The starting design is a 93-residue helical minibinder directed at a NUDIX domain-containing protein from Brevibacillus. All structures and binding effects described here are computed, and none has been measured.

Target sequence: MYAFSDDFGLPVQLTFDPDEYRLHPAGHVLILPFYDGKLLFTRHRSRGVELPGGKIEPGESSLAAAVREVYEETGAVLEGIERIGQYTLAGGQRKDIYIAKVLTYAATPSGSDVTETVLFDTIPRDIKSDGQFSRILRDDVYPRTLERALLHPFAAPSVRS

Starting binder sequence: MSEKEELSAKLLFLLKVMLKVGYKIAEKIDKMTVEEREKSIDELEKIKKLFPFIMKNVDDDSPEELKKAFPDAWQLFNLLPRILRELIEKEKQ

Structure prediction before any mutation:
């Protein structure tokens, strides 16, 4: 369990332990999709560069929401997807964290609020002061989650197995 | 077998049947007439009505085969109608 403050100064709790992230249901999902070892971001029309995610809809499991959200926002066809963590915001709102291995994706997805998908040659690590990234993403959730995700087989380049 | 295990087995069977239908359409997609493509879209959209029930019951503790089959089917059944519509539009000019 990690505890820190977000970009707005509000408390955040983060876990990668299954015994912890299975205790409480989440209301939202966040997905780290990897394409050939690079992290696939979205550009939101008004918020900037961020990762795919969104609300879990009524009657939908967390896994199903993650598959739906990443497809809707990136057009990604997945080789795999797996929950790796959860974070809790002030007020008790929870987000499940997924890693995904991407086979293909859309450069210009058809979502109303996502204008393009974005790949960086080097995965961004220090984003807290980088204004191109959404304020939602500019906290300690991203760098800690990235560190954990890079250990997962889904983060490896496709030609390495 | 528990009720959850029985449900998981039924969902996996259902998803495998859905994948067979989708893959058969995908194999023929370039050779279809406009009428065949329109019929395939209608069939795919009818089968997609099963997804709300499936999405409710697939979760993190589901068997690995089910957790693999669900994304495959979801993606295929959302992608194929889009491709079929694009091909229809190209033939109509």
């Amino acid at each position: 369990m990690y505890a820190f403050s977000d970009d707005f100064g509000l408390p955040v709790q983060l876990t990668f332990d299954p015994d912890e992230y299975r205790l409480h249901p989440a209301g939202h999902v966040l997905i780290l999709p990897f394409y050939d070892g690079k992290l696939l971001f979205t550009r939101h029309r008004s918020r900037g560069v961020e990762l795919p995610g969104g609300k879990i809809e009524p009657g939908e499991s967390s896994l199903a929401a993650a598959v739906r959200e990443v497809y809707e926002e990136t057009g990604a066809v997945l080789e795999g997807i797996e929950r790796i963590g959860q974070y809790t915001l002030a007020g008790g709102q929870r987000k499940d964290i997924y890693i995904a291995k991407v086979l293909t994706y859309a450069a210009t997805p058809s979502g109303s609020d996502v204008t393009e998908t974005v790949l960086f040659d080097t995965i961004p690590r220090d984003i807290k002061s980088d204004g191109q990234f959404s304020r939602i993403l500019r906290d300690d959730v991203y760098p800690r989650t990235l560190e954990r995700a890079l250990l997962h087989p889904f983060a490896a380049p496709s030609v390495r197995s | 077998m528990s009720e959850k295990e029985e449900l998981s087995a039924k969902l996996l069977f259902l998803l495998k049947v859905m994948l067979k239908v989708g893959y058969k359409i995908a194999e023929k997609i370039d050779k279809m007439t406009v009428e065949e493509r329109e019929k395939s879209i209608d069939e795919l959209e009818k089968i997609k009505k099963l997804f709300p029930f499936i999405m409710k019951n697939v979760d993190d503790d589901s068997p690995e085969e089910l957790k693999k089959a669900f994304p495959d089917a979801w993606q295929l059944f959302n992608l194929l109608p889009r491709i079929l519509r694009e091909l229809i539009e190209k033939e109509k000019q």

The binder's third helix lies against a target helix carrying Leu63, Ala64, Val67, Arg68 and Tyr71. Binder residues Lys67, Phe70, Pro71, Trp74, Asn78 and Arg82 line this face, while Gln75 reaches the neighboring target strand. From the second helix and the following loop, binder Met55, Lys56 and Val58 meet the target's Gly59–Ser61 loop. Binder Asp60 forms salt bridges with target Arg22 and Arg83.

## Variant 1: Trp74Asn

Binder Trp74, in the third helix, rests against target Val67, Arg68 and Tyr71. Replacing it with asparagine is predicted to destabilize the complex severely. The variant has no reliable placement on the target, probably because a small polar amide cannot cover the surface that the indole ring buries. The starting design remains the template, the best design so far and the base for further mutations.

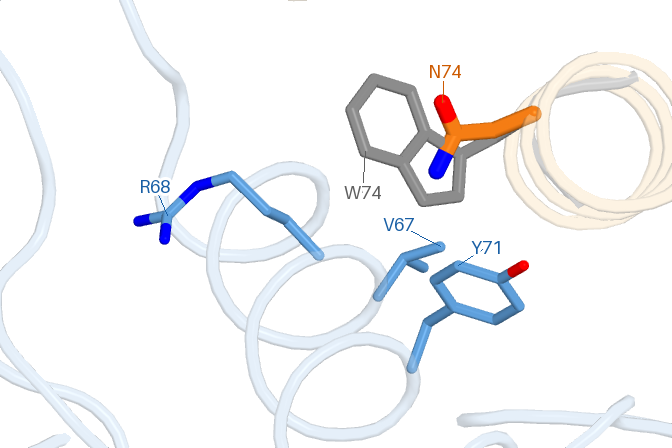
Trp74Asn laid onto the earlier pose, with the old side chain in gray, the new one in orange, and target Val67, Arg68 and Tyr71 in blue. Each close-up shows one of several predicted models, with close polar atoms joined by dashes; the discussion ignores those that don't recur across predictions.

## Variant 2: Gln75Tyr

Next along the helix, binder Gln75 touches target Val77 and Leu78 and hydrogen-bonds to the Leu78 backbone. With tyrosine here, the design is predicted to bind far better and becomes the template.

Tyr75 gives up the hydrogen bond and lies against target Tyr71 and Val77, while binder Asp61 gains a salt bridge to target Arg22. An aromatic ring spanning the target's helix and strand seems to be worth more than the lost polar contact.

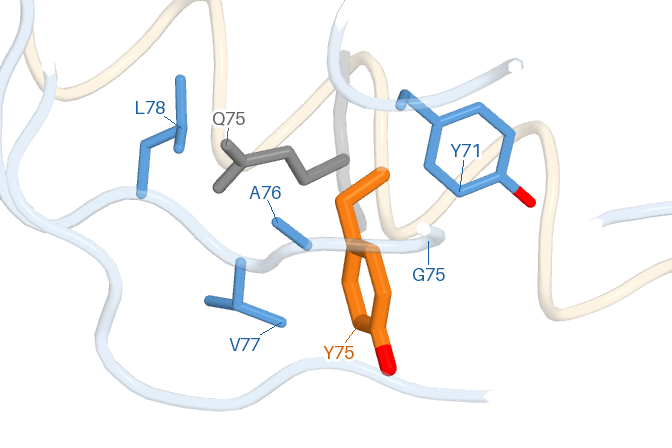
Gln75Tyr with target Tyr71, Val77 and Leu78.

## Variant 3: Leu7Asp, Glu43Lys, Asp60Glu

Binder Leu7 and Glu43, in the first and second helices, have no lasting target contact. In this template, the loop residue Asp60 pairs with target Arg83. The combination underperforms badly in silico and is dropped.

Glu60 forms salt bridges with both target Arg22 and Arg83, and binder Tyr75 gains contacts, although binder Lys56 loses a backbone hydrogen bond to target Gly59. These changes hardly explain so large a decline. Swapping leucine for a charged residue could disturb the binder's fold, but no mutation is isolated.

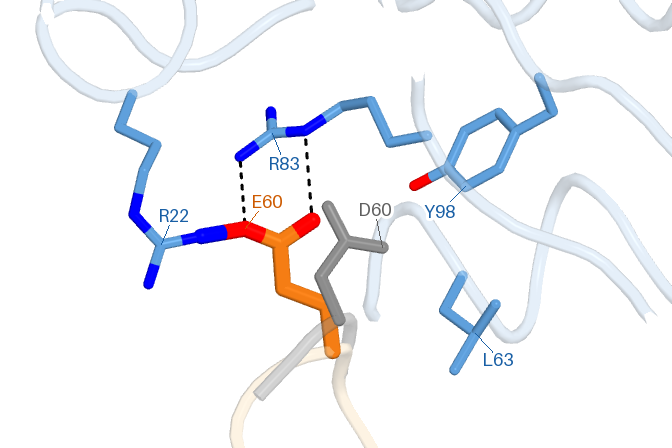
Asp60Glu with target Arg22, Arg83 and Tyr98.

## Variant 4: Glu64Pro, Pro71Ala

Both positions are in the binder's third helix, where Glu64 makes no persistent target contact and Pro71 touches target Val67. The pair is predicted to stabilize the complex, and both mutations enter the template.

Ala71 contacts target Leu78 as well as Val67. Binder Val58 now meets target Leu63, and binder Lys67 hydrogen-bonds to the target Ile81 backbone, while binder Arg82 loses its bond to target Tyr71. Proline generally suits the start of a helix better than its interior, so either mutation could help the helix settle.

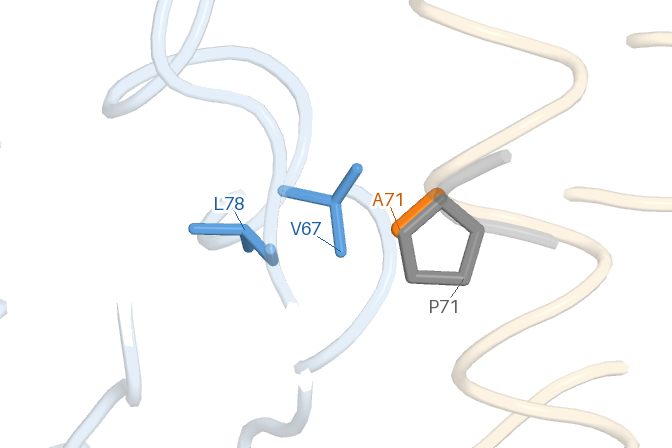
Pro71Ala with target Val67 and Leu78.

## Variant 5: Tyr23Phe

This mutation removes a hydroxyl from a first-helix binder residue with no regular target contact. Predicted binding is essentially unchanged. Phe23 also stays off the interface, which probably explains the neutral result, and the template keeps tyrosine.

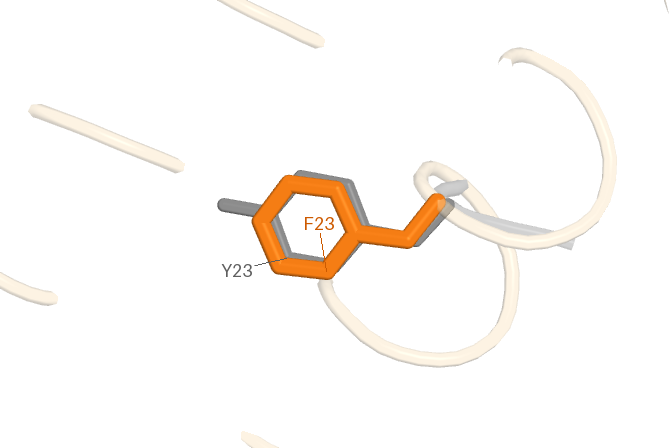
Tyr23Phe, with no target residue near enough to draw.

## Variant 6: Glu6Lys, Ile29Ala

Glu6 and Ile29 also belong to the binder's first helix and do not engage the target. The variant performs about as well as the template in silico and is not kept. Neither new residue makes a lasting contact, and the charge reversal and shorter side chain appear tolerable together.

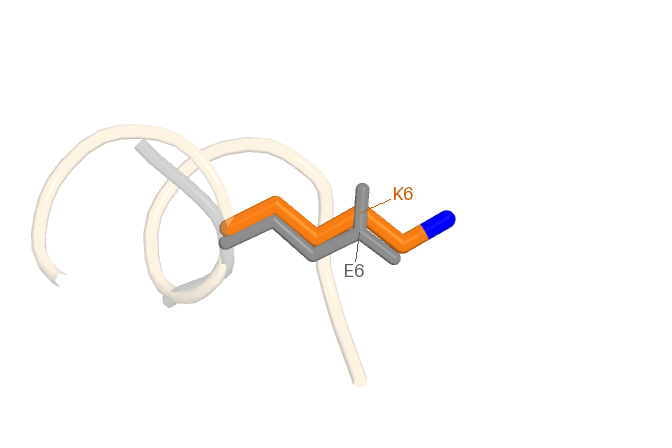
Glu6Lys, with no target residue within drawing range.

## Variant 7: Pro81Val

Binder Pro81 lies in the third helix but makes no consistent target contact. Valine leaves predicted binding about level, so the template stands.

Val81 is likewise out of contact. Elsewhere, binder Asp60 trades a hydrogen bond to the target Arg83 backbone for one to Tyr98, and the Val58 and Lys67 contacts gained in variant 4 disappear. Those peripheral contacts can evidently shift with little net effect.

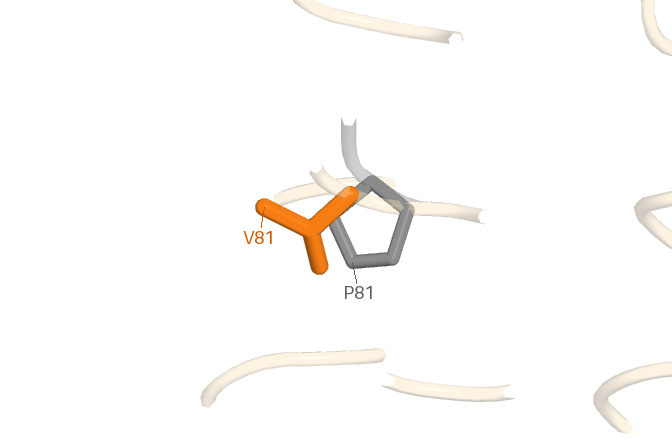
Pro81Val, with no target residue close enough to show.

## Variant 8: Trp74Leu

Leucine offers a smaller hydrophobic replacement for binder Trp74, which still covers target Val67, Arg68 and Tyr71. The variant is predicted to bind much worse and is discarded.

Leu74 retains Val67 and Arg68 but misses Tyr71, and binder Ala71 loses touch with target Val67. Taken with the asparagine result, this suggests that the site needs tryptophan's breadth and that hydrophobicity alone is insufficient.

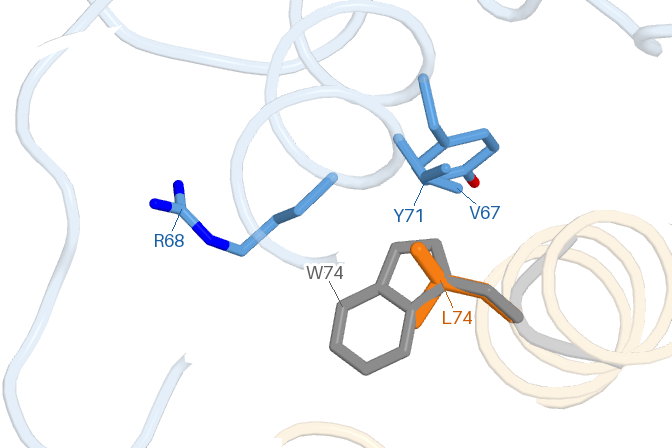
Trp74Leu with target Val67, Arg68 and Tyr71.

## Variant 9: Asp60Glu, Trp74Phe, Tyr75Asp

Binder Asp60 touches target Arg83 and hydrogen-bonds to its backbone, Trp74 covers the target helix, and Tyr75 contacts target Tyr71 and Val77. Mutating them together is predicted to destabilize the complex greatly, leaving the template as it was.

No dependable pose emerges. A smaller ring at 74 and a charge at 75 plausibly weaken the hydrophobic center, though the effect of phenylalanine alone is unknown.

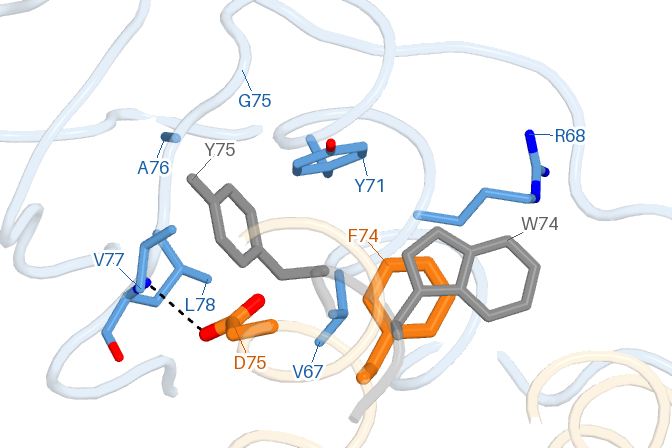
Trp74Phe and Tyr75Asp with target Val67, Arg68, Tyr71 and Val77.

## Variant 10: Lys56Glu, Asp60Glu, Tyr75Ser

Binder Lys56, in the second helix, grazes target Gly59 and Ser61. Asp60 sits against target Arg83, and Tyr75 against target Tyr71 and Val77. In silico, this variant underperforms by a wide margin and is set aside.

Its position on the target is uncertain. Losing the ring at 75 is a likely cause, but the other mutations may contribute, for instance by bringing negative charge near target Glu60.

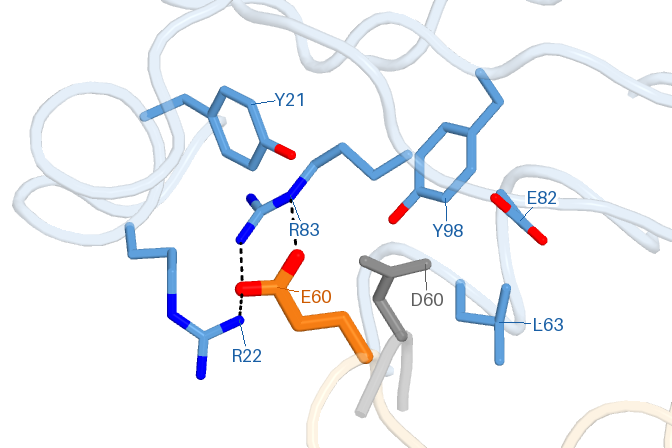
Asp60Glu with target Arg22, Arg83 and Tyr98.

## Variant 11: Pro52Phe, Asn78Tyr, Leu79Phe

Binder Pro52, in the second helix, only brushes target Gly59. In the third helix, Asn78 lies against target Tyr71 and Leu79 touches it lightly. Making all of them aromatic yields a design predicted to bind far worse, and it is not adopted.

The variant adopts no clear binding orientation. Added bulk may crowd target Tyr71 or the Gly59 loop, although the individual effects cannot be separated.

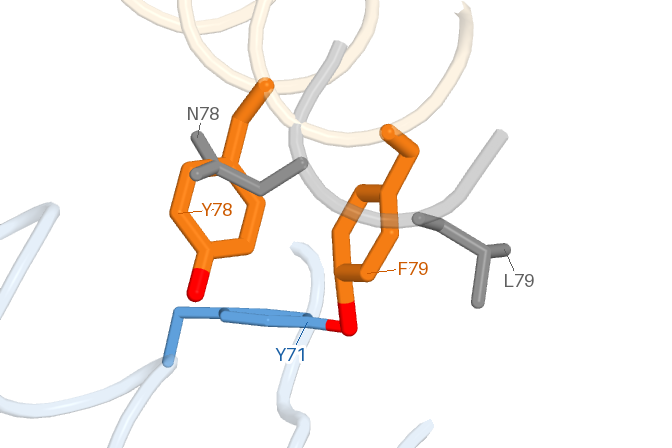
Asn78Tyr and Leu79Phe with target Tyr71.

## Variant 12: Lys67Glu, Arg82Glu

In the binder's third helix, Lys67 contacts target Leu63 and hydrogen-bonds to the Ile81 backbone, while Arg82 skims target Ser110. Reversing both charges is predicted to destabilize the complex sharply, so neither mutation is retained.

Binder Glu67 keeps Leu63 but loses the hydrogen bond, and binder Glu82 has no lasting contact. Binder Val58, Asp60 and Ala71 lose contacts too. A carboxylate cannot donate to a backbone carbonyl, and at position 67 it may be repelled by the target's Glu82. The mutation at binder position 82 may share the responsibility.

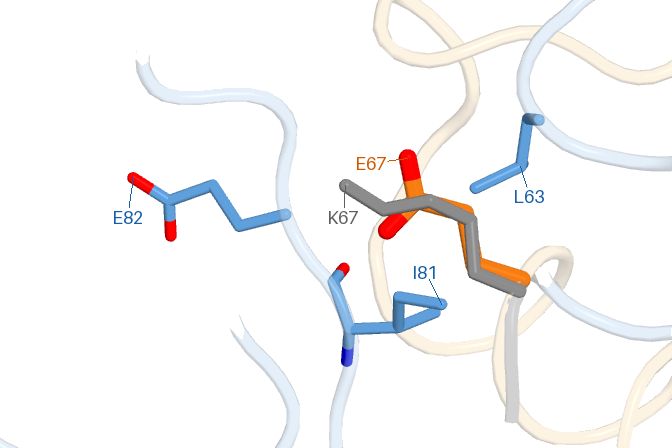
Lys67Glu with target Leu63, Ile81 and Glu82.

## Variant 13: Tyr75Asn

Here binder Tyr75, which bridges target Tyr71 and Val77, is the only residue changed. The variant heavily underperforms the template in silico, and tyrosine stays.

Asn75 touches Val77 but not Tyr71, and farther away binder Met55, Val58 and Asp60 each lose an interaction. The result agrees with the glutamine, aspartate and serine designs: this site appears to favor a large ring over a smaller polar group.

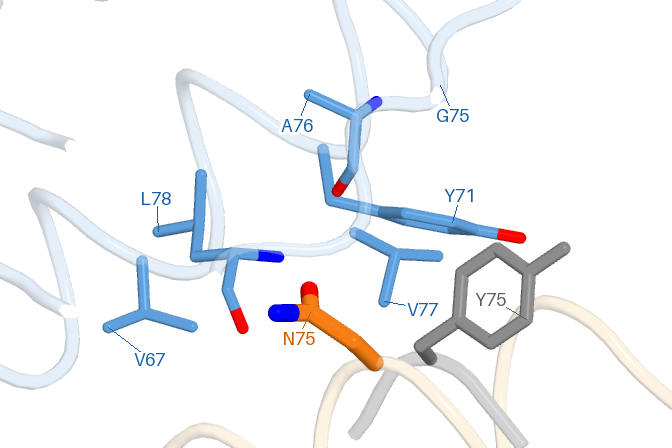
Tyr75Asn with target Tyr71 and Val77.

## Variant 14: Asp60Glu, Asn78Val, Glu91Lys

Binder Asp60 contacts target Arg83 and Asn78 contacts target Tyr71, while Glu91, late in the third helix, has no stable partner. Together the mutations are predicted to make binding much worse, and the template is unchanged.

No trustworthy pose is obtained. Valine's branched side chain may suit the helix or the Tyr71 contact poorly. Asp60Glu again accompanies a large decline, but it has never appeared alone.

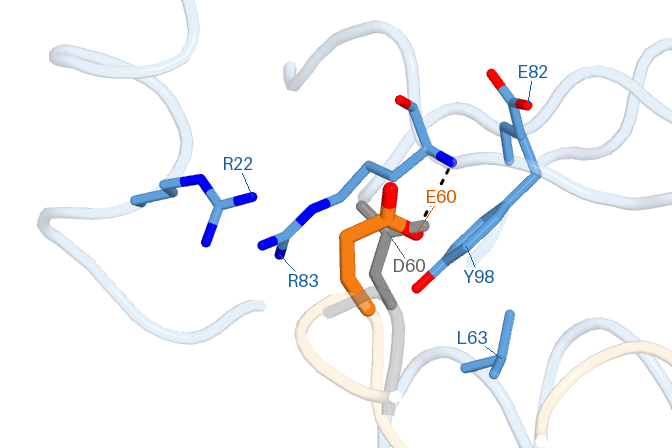
Asp60Glu with target Arg22, Arg83 and Tyr98.

## Variant 15: Ser62Ala, Leu79Ser, Leu87Lys

Binder Ser62, in the loop, and Leu87, in the third helix, lack steady target contacts, and Leu79 only grazes target Tyr71. This variant outperforms the template in silico, and all its mutations are kept.

The backbones of binder Ser79 and Asn78 now hydrogen-bond to target Tyr71, while Ala62 and Lys87 remain off the interface. Binder Asp60 takes over the salt bridge to target Arg22 from Asp61, and the hydrogen bonds to the target Arg83 and Ile81 backbones disappear. A smaller residue at 79 may let the helix approach Tyr71, though none of the mutations can be credited individually.

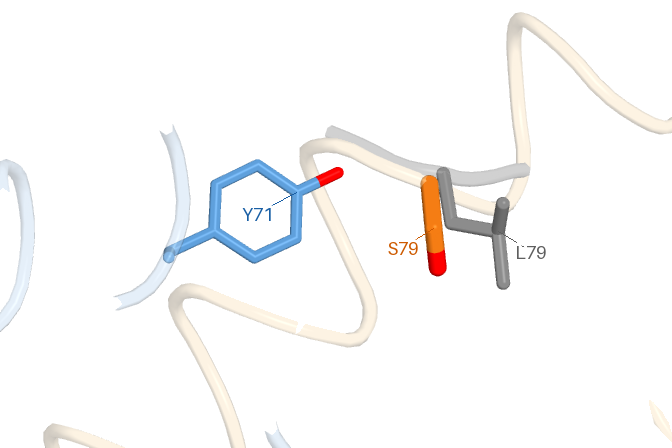
Leu79Ser with target Tyr71.

## The resulting design

Variant 15 is the best design overall, carrying Ser62Ala, Glu64Pro, Pro71Ala, Gln75Tyr, Leu79Ser and Leu87Lys. It is predicted to bind far better than the starting design, and its interface is modelled with confidence.

Final binder sequence: MSEKEELSAKLLFLLKVMLKVGYKIAEKIDKMTVEEREKSIDELEKIKKLFPFIMKNVDDDAPPELKKAFADAWYLFNSLPRILREKIEKEKQ

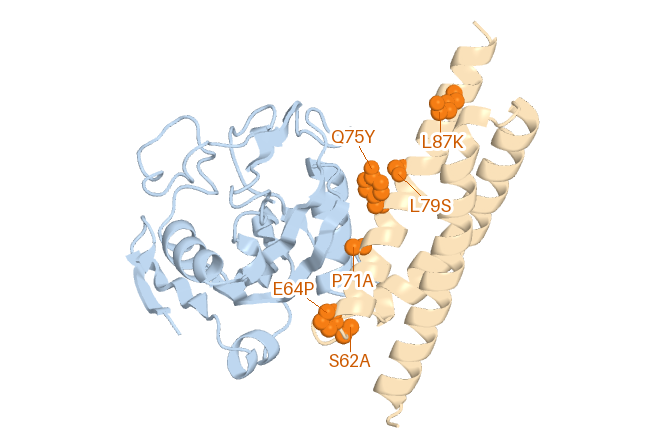
The final complex, with the target in pale blue, the binder in pale orange, and side chains that differ from the start as orange spheres.

## What this target wants

The predictions most clearly favor large aromatic side chains around target Tyr71. Binder Trp74 covers target Val67, Arg68 and Tyr71, while Tyr75 links Tyr71 to Ala76 and Val77. Binder Phe70 and Ala71 extend this hydrophobic patch over target Ala64, Val67 and Leu78. Compact residues at binder positions 71, 78 and 79 also appear favorable, though that evidence comes from combined mutations.

Around this center, the models favor complementary charges and backbone hydrogen bonds. Binder Asp60 pairs with target Arg22 and Arg83, and Lys67 with target Glu82. Binder Met55, Lys56 and Val58 use their backbones to hold the target's Gly59–Ser61 loop.

Above all, the predictions argue against smaller or nonaromatic replacements at binder positions 74 and 75. With less certainty, they discourage added bulk at 78 and 79, acidic residues at 67 and 82, and glutamate at 60, which appears only in combinations that perform poorly.